Substitutions in an antibody Fv against a DUF6916 domain-containing protein

The target is a DUF6916 domain-containing protein from Sphingomonadales.

Target sequence: MTNQPDAAPRPMTLELFQREVGGCFTISFTDARFDLHLREAQALKYHDPQIHARHPFSLLFVCADQRVLNQGTYAIDHERLGRLEIFIVPVGADASGVEYEAVFN

Starting Fv, numbered sequentially along each chain: VH: EVQLVESGGGLVQPDGSLRLSCAVSGYSYDYAIMVNWIRQTPGKGLEWVASVYRPRHKHYNPSVKGRITISRDGSKNTFYLQMNSLRAEDTAVYYCAKASDNSESNGFDVWGQGTLVTVSS VL: DIQLTQSPSSLSASVGDRVTITCRASKSVINEFGKNLNWYQQKPGRAPKLLIYAVSNLQSGVPSRFSGSGSGTHFTLTISSLQPEDFATYYCQQGLFVSRTFGQGTKVEIK

In silico complex, binder last:
Amino acid sequence: MTNQPDAAPRPMTLELFQREVGGCFTISFTDARFDLHLREAQALKYHDPQIHARHPFSLLFVCADQRVLNQGTYAIDHERLGRLEIFIVPVGADASGVEYEAVFN
Amino acid sequence: EVQLVESGGGLVQPDGSLRLSCAVSGYSYDYAIMVNWIRQTPGKGLEWVASVYRPRHKHYNPSVKGRITISRDGSKNTFYLQMNSLRAEDTAVYYCAKASDNSESNGFDVWGQGTLVTVSS
Amino acid sequence: DIQLTQSPSSLSASVGDRVTITCRASKSVINEFGKNLNWYQQKPGRAPKLLIYAVSNLQSGVPSRFSGSGSGTHFTLTISSLQPEDFATYYCQQGLFVSRTFGQGTKVEIK
Repeated sequence: MTNQPDAAPRPMTLELFQREVGGCFTISFTDARFDLHLREAQALKYHDPQIHARHPFSLLFVCADQRVLNQGTYAIDHERLGRLEIFIVPVGADASGVEYEAVFN
Repeated sequence: EVQLVESGGGLVQPDGSLRLSCAVSGYSYDYAIMVNWIRQTPGKGLEWVASVYRPRHKHYNPSVKGRITISRDGSKNTFYLQMNSLRAEDTAVYYCAKASDNSESNGFDVWGQGTLVTVSS
Repeated sequence: DIQLTQSPSSLSASVGDRVTITCRASKSVINEFGKNLNWYQQKPGRAPKLLIYAVSNLQSGVPSRFSGSGSGTHFTLTISSLQPEDFATYYCQQGLFVSRTFGQGTKVEIK
């Protein structure tokens, strides 16, 4: 599953996220909080404008909490972008934390 | 519906090389599909070999010690397992399988039929 | 890495029997954000088939005679009334993060 163009209340573009690299995106639960730091926002190499409404891109987040969130769609809060609904996948982990990726196409 | 079909298995000599393919159908230009290779030795259990989410996100079982490379053909739905310096213990049926994209599941929900690799002199 | 040990390695049973298979993990595969233990059924000459995900949830199309339970490091698969089509090998699998491991399997044979 990917983050589709029609799944969000406003169009999500690579440019919106590129300005926020290094910023904090927060997933909140009643008794837990996961702070995801945006490490990368990158265009994907292949784009078929006959199929894709926008140029595909990916976000890479890093979270220091060692507890691994399962893949899924989460409500994610950002100070400037507001509340977002983003599907993320855990794609790596080390002593510094867990890496998550979101793909938009 | 999603289907996976492996190909490229066969007989190979020790220290040889072989490339397996996994063709995915029922998906169109899905950069988020995660493909795994799982192998099964004759009469033994299952062993996860490698995963790829995108060309940059690749993970390997330490047991394959840099002899195996997983890759994806760009935006196409074909995935490869390149196996080098093959040993007798690499003899197995090799499956490709899709990781679930259901938020309640992290299992392998679709499997190919498998392709047999035999390493013998 | 997380090792999974199944018991028994094999068993013989009759149609109608209640069958229980256990899976023990070398460390916990449960946390508040995921239940990372799955079960597969494999018949001879066929690929494995996902049976139960997230400890206790039946995959679509799986008969209700199958059930899973457990917590922490101890998990069970139960077949409440064994049917002829249930003679197969069963594997547990942990999917915690990107590290995947399988149990060694439990073969269920006709008595």

All structures and binding effects here are computed, and none has been tested by experiment.

Variant 1. Heavy A32T alters a CDR-H1 alanine that only grazes target M1 and T2. With this substitution, the binder is predicted to bind about as tightly as before. The threonine rests against target V103, while heavy R56 loses its hydrogen bond to target Q42, and the changes may be minor or may cancel. The starting design remains the incumbent.

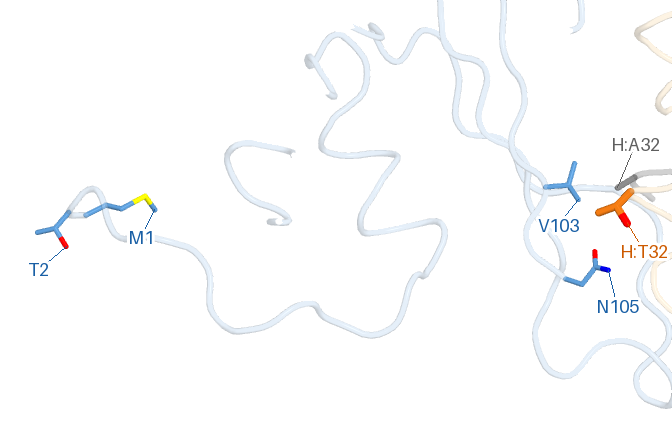
Heavy A32T near target M1, T2, V103 and N105, with the old side chain gray, the new one orange and target residues blue. In every panel, a dashed line is a polar contact in that particular model; the text follows the consensus of the predictions, so the two can differ.

Variant 2. Light F97L replaces a CDR-L3 phenylalanine lying against target V68 and the strand segment P90, V91, G92 and A93. Applied to the incumbent, it yields a much looser binder in the prediction. No reliable pose emerges. Leucine is also hydrophobic, so the broad, flat ring probably matters on this surface of small side chains and backbone.

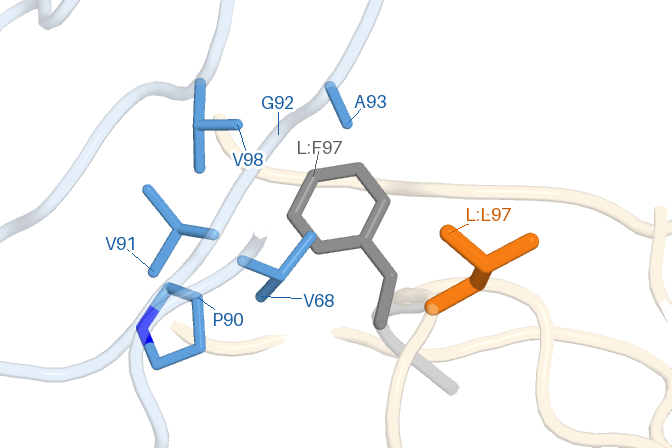
Light F97L beside target V68 and P90 to A93.

Variant 3. Heavy R54I + light F97Y changes that same ring and a CDR-H2 arginine, which touches target L44, hydrogen-bonds to S58 and forms a salt bridge with E101. The pair is predicted to hinder binding, and the binder's placement becomes uncertain. Isoleucine cannot make the arginine's polar contacts, and tyrosine brings a hydroxyl to a largely nonpolar site. Either could be responsible.

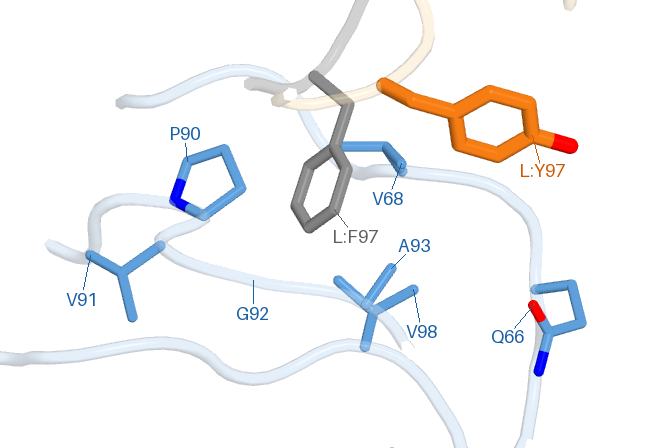
Light F97Y with target Q66, V68 and P90 to A93.

Variant 4. Heavy N102M + light F97D combines a change in CDR-H3, where the asparagine brushes target Q71, with another replacement of the ring over target V68 and P90 to A93. With both, the modelled binder holds the target far less tightly and finds no dependable pose. A carboxylate on a nonpolar patch is the likelier cause, though the methionine's effect is not isolated.

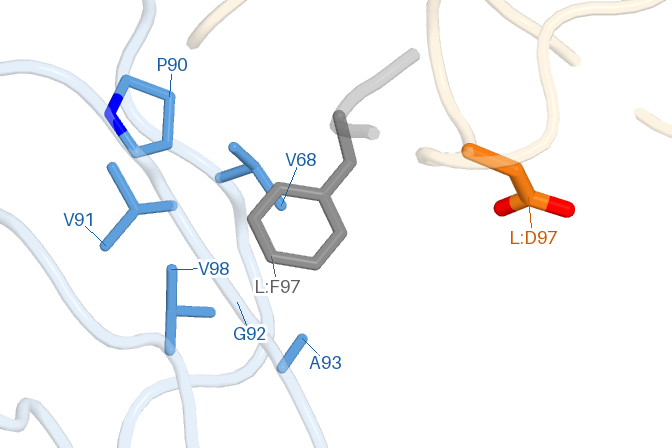
Light F97D, laid onto the incumbent's pose, near target V68 and P90 to A93.

Variant 5. Heavy Y29V + heavy H57D replaces a CDR-H1 tyrosine that skims target I51 and H52, and a CDR-H2 histidine that contacts target V91 and hydrogen-bonds to E101. Together they yield a much weaker predicted binder, with no well-defined placement. Aspartate could repel target E101, but the loss of the tyrosine may contribute too.

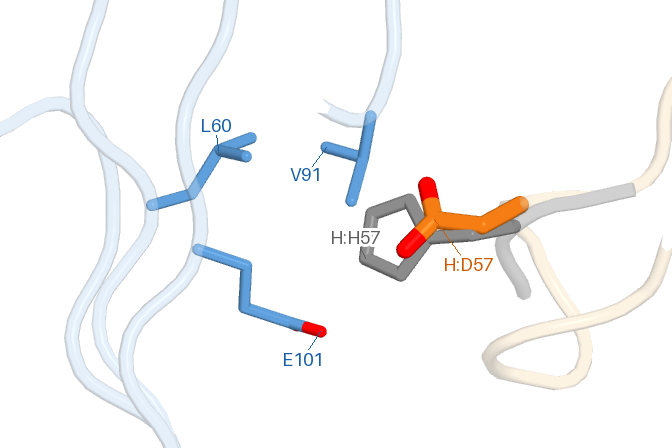
Heavy H57D, laid onto the incumbent's pose, with target L60, V91 and E101.

Variant 6. Heavy R56W replaces a CDR-H2 arginine that forms a salt bridge with target E40 and a hydrogen bond to Q42. For this binder, it is expected to hinder binding severely, and the model cannot settle on a pose. Since variant 1 loses the Q42 bond at no net cost, the missing charge or the indole's bulk is the more plausible explanation.

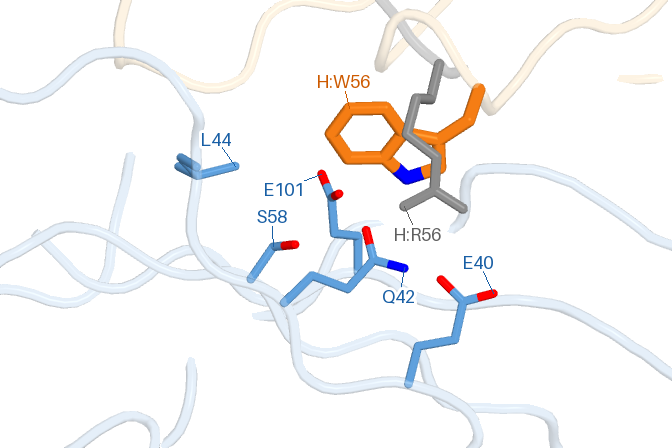
Heavy R56W among target E40, Q42, L44, S58 and E101.

Variant 7. Heavy S100T + light F97Y alters a CDR-H3 serine whose backbone hydrogen-bonds to target Q71, along with the ring covering target V68 and P90 to A93. With this pair, predicted binding is less tight. The pose shifts: the tyrosine lies against target Q66 and R67, and the threonine has no consistent contact. Heavy Y31 leaves target L44 and Y46, while heavy M34, heavy E104 and light E32 reach target V91, N70 and F29, respectively. These gains apparently do not repay the losses.

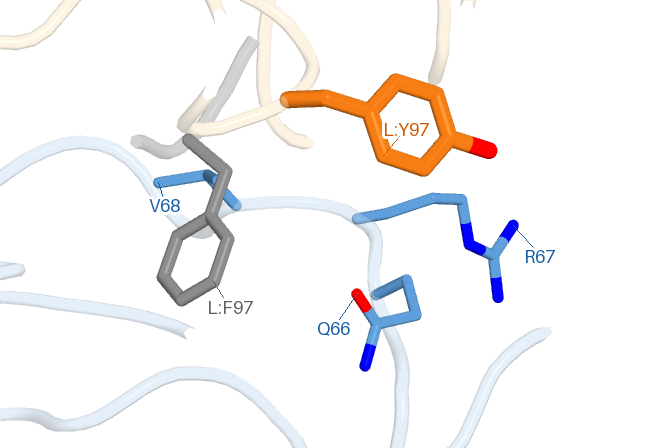
Light F97Y with target Q66, R67 and V68, the old binder laid onto the new pose.

Variant 8. Light F97Y, alone this time, adds just a hydroxyl to the ring on target V68 and P90 to A93. It yields a far looser binder in the model, without a trustworthy pose. The site probably lacks room or a partner for the hydroxyl. That could account for the losses in variants 3 and 7, though the contacts do not explain why those fare less badly.

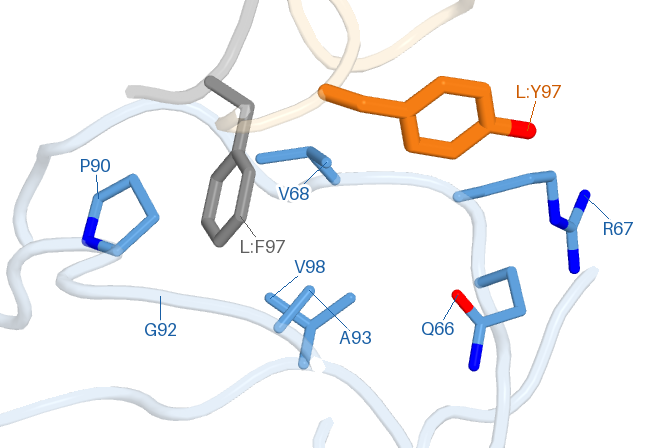
Light F97Y near target Q66 to V68, P90, G92 and A93.

Variant 9. Light N36Y enlarges a CDR-L1 asparagine in marginal contact with target N70. The substitution is predicted to hinder binding, and the pose is left in doubt. So faint a contact explains little, although a large ring might crowd this target loop.

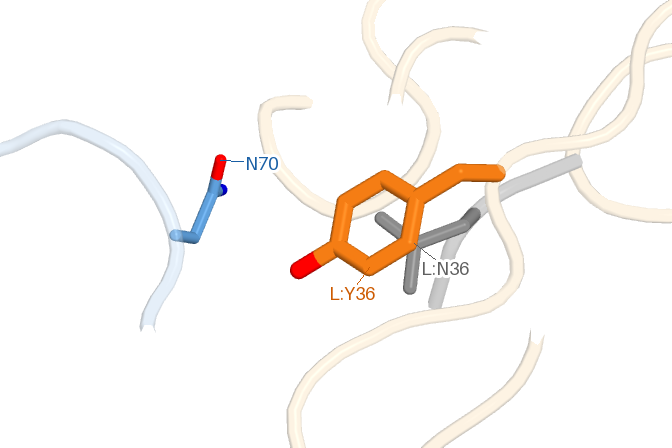
Light N36Y beside target N70.

Variant 10. Heavy Y53P + light V98A removes a CDR-H2 ring spanning target V89, V91, E101 and V103, and shortens a CDR-L3 valine that also touches target V91. With these changes, computed binding is much less tight, and no convincing complex forms. Both reduce the nonpolar cover of target V91, and proline may distort CDR-H2, but their shares cannot be separated.

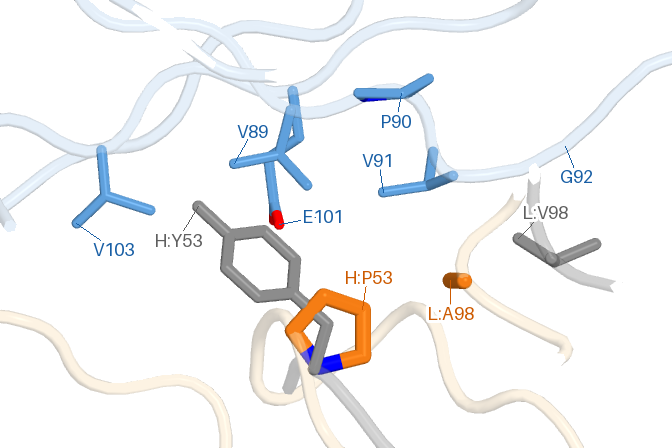
Heavy Y53P + light V98A around target V89 to G92, E101 and V103.

Variant 11. Heavy Y53N exchanges the same tyrosine, over target V89, V91, E101 and V103, for a small amide. Applied to the incumbent, it gives a far looser predicted binder whose position is unresolved. Neither asparagine nor proline offers a broad ring, which suggests that these strand valines need a large surface against them.

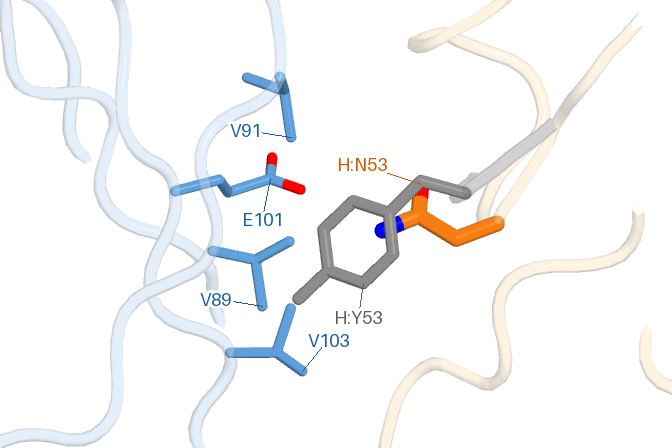
Heavy Y53N, laid onto the incumbent's pose, with target V89, V91, E101 and V103.

Variant 12. Light F97M puts a flexible, nonpolar side chain in place of the ring on target V68 and P90 to A93. For this binder, it is predicted to hinder binding greatly, leaving no credible pose. Taken with leucine, tyrosine and aspartate, this suggests the site needs both the shape and the nonpolar edge of phenylalanine.

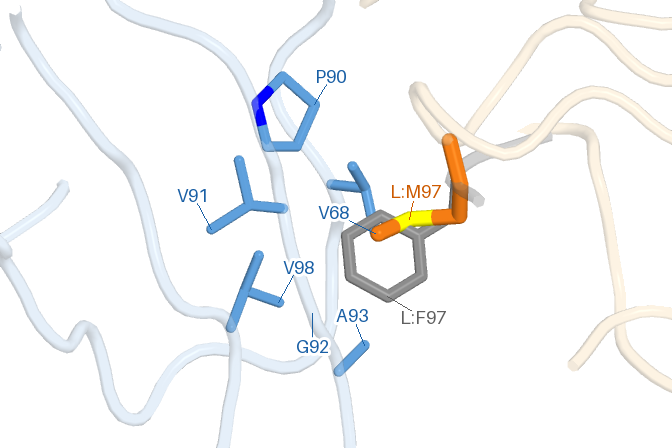
Light F97M beside target V68 and P90 to A93.

Variant 13. Heavy A32V + heavy S100Y enlarges the alanine near target M1 and T2 and the serine whose backbone bonds to target Q71. With both, the binder is expected to bind less tightly, and its placement is unreliable. Threonine, similar in size to valine, is tolerated at heavy 32, so suspicion falls on the tyrosine, without proof.

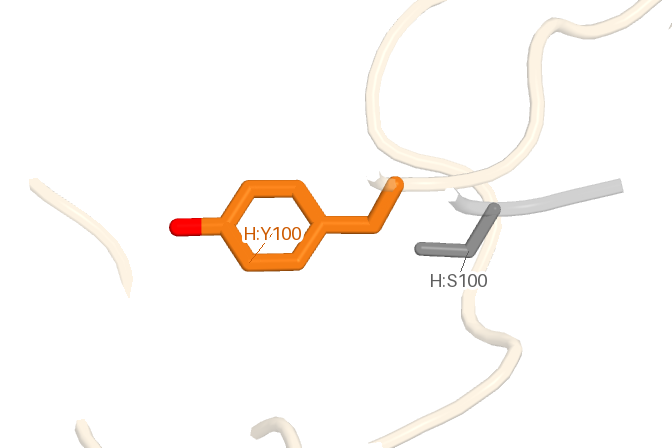
Heavy S100Y, with no target residue close enough to be drawn.

Variant 14. Heavy Y31L replaces a CDR-H1 tyrosine that lies against target L44, Y46 and P56 and hydrogen-bonds to the Y46 backbone. Applied to the starting design, it yields a tighter predicted binder and becomes the incumbent. Leucine keeps target L44 and P56 but gives up Y46. Heavy D101 now touches target M1 and light N36 hydrogen-bonds to target N70, while heavy R56 loses its bond to target Q42. The smaller side chain may let the other loops seat better.

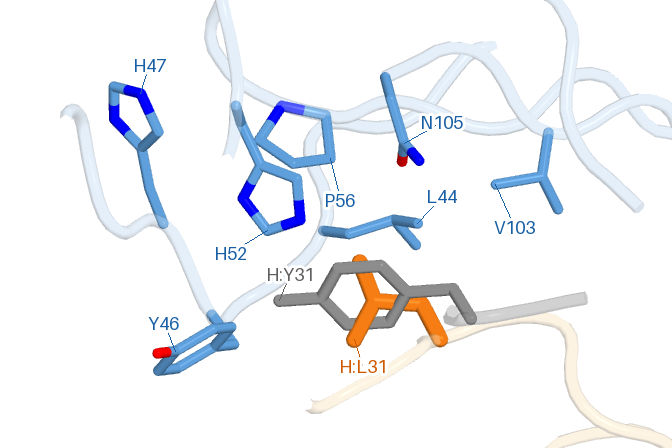
Heavy Y31L among target L44, Y46, H52, P56 and V103.

Variant 15. Light F33M, made on the new incumbent, replaces a CDR-L1 ring in contact with target F29, A32, F34, R67 and L69. The model has it hindering binding badly. Methionine only brushes target F29 and Y74. Light E32 gains contact with target F29, but light F97 loses target A93 and heavy S105 loses its backbone bond to target Q71. The flexible chain seemingly fails to settle into the hydrophobic patch, disturbing contacts elsewhere.

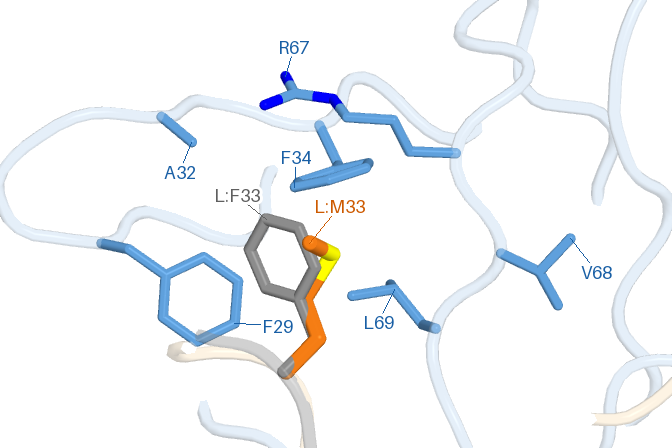
Light F33M near target F29, A32, F34 and R67 to L69.

Variant 16. Heavy Y29I replaces the CDR-H1 tyrosine, which in the incumbent only grazes target H52. With isoleucine here, modelled binding is much less tight. The new residue makes no lasting target contact, and the contacts do not explain so large a loss. The ring may support the shape of CDR-H1, which would also fit variant 5.

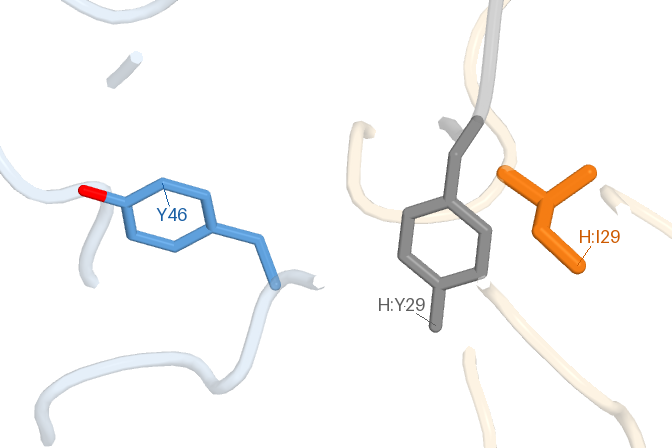
Heavy Y29I with target Y46.

Variant 17. Light F33V + light G34N changes the ring on target F29, A32, F34, R67 and L69 and the adjacent glycine, which skims target N70. The pair yields a tighter predicted binder and is carried forward. Valine retains target F29, F34 and L69, while asparagine hydrogen-bonds to target N70 and the V68 backbone. Heavy M34, S75 and A99 gain contacts with target V91, Y46 and Q71, respectively. Heavy D101 leaves target M1, heavy S105 loses its Q71 bond, and light N36 loses its N70 bond. Compact packing beside a new polar anchor plausibly explains the gain, but neither substitution is tested alone.

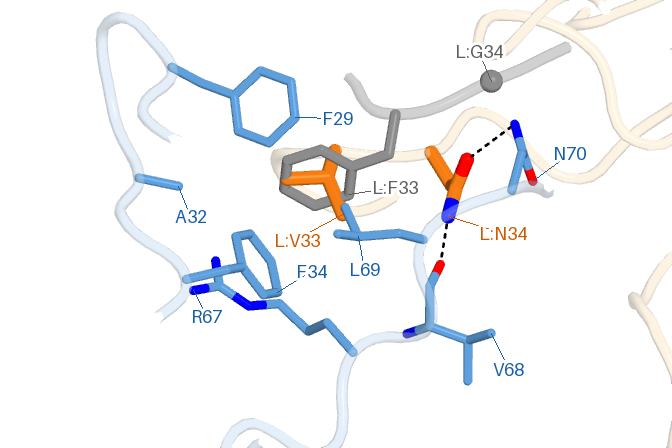
Light F33V + light G34N with target F29, A32, F34 and R67 to N70.

The best design carries heavy Y31L + light F33V + light G34N. It is predicted to bind far better than the starting Fv, and its interface is modelled with confidence.

Final sequence: VH: EVQLVESGGGLVQPDGSLRLSCAVSGYSYDLAIMVNWIRQTPGKGLEWVASVYRPRHKHYNPSVKGRITISRDGSKNTFYLQMNSLRAEDTAVYYCAKASDNSESNGFDVWGQGTLVTVSS VL: DIQLTQSPSSLSASVGDRVTITCRASKSVINEVNKNLNWYQQKPGRAPKLLIYAVSNLQSGVPSRFSGSGSGTHFTLTISSLQPEDFATYYCQQGLFVSRTFGQGTKVEIK

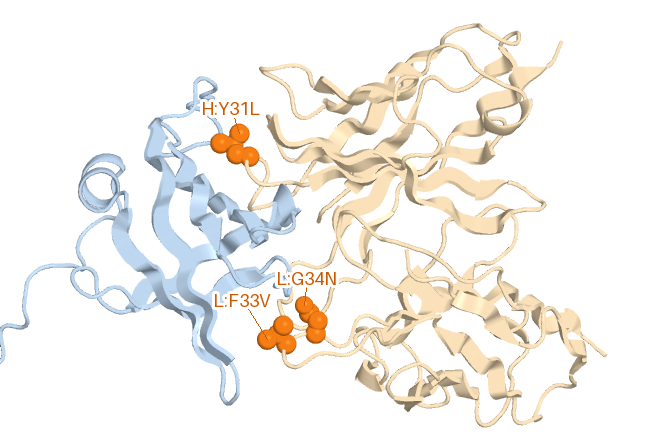
The final complex, with the target pale blue, the binder pale orange and side chains that differ from the start as orange spheres.

The predictions favor broad nonpolar cover of target V89 to A93 and nearby V68, supplied by phenylalanine at light 97 and tyrosine at heavy 53, with help from heavy M34. Heavy H57 and H59 add hydrogen bonds to target E101 and the V91 backbone. Leucine is preferred to tyrosine at heavy 31, where it finally contacts target H52, P56, V103 and N105. Heavy 29 is best left as tyrosine, which ends up against target F87.

Along the target loop from R67 to Q71, the models favor polar partners: light E32 for R67, light N34 for N70 and the V68 backbone, and the CDR-H3 backbone for N70 and Q71. The neighboring patch of target F29, F34 and L69 accepts phenylalanine at light 33, or valine when paired with light N34.

The predictions argue against every replacement tried at light 97, heavy 53 and heavy 29, and against methionine at light 33, tyrosine at light 36 and tryptophan at heavy 56, although heavy R56 makes no clear contact in the final model. An acid at heavy 57 and larger residues at heavy 100 also look unfavorable, but that evidence comes only from paired substitutions.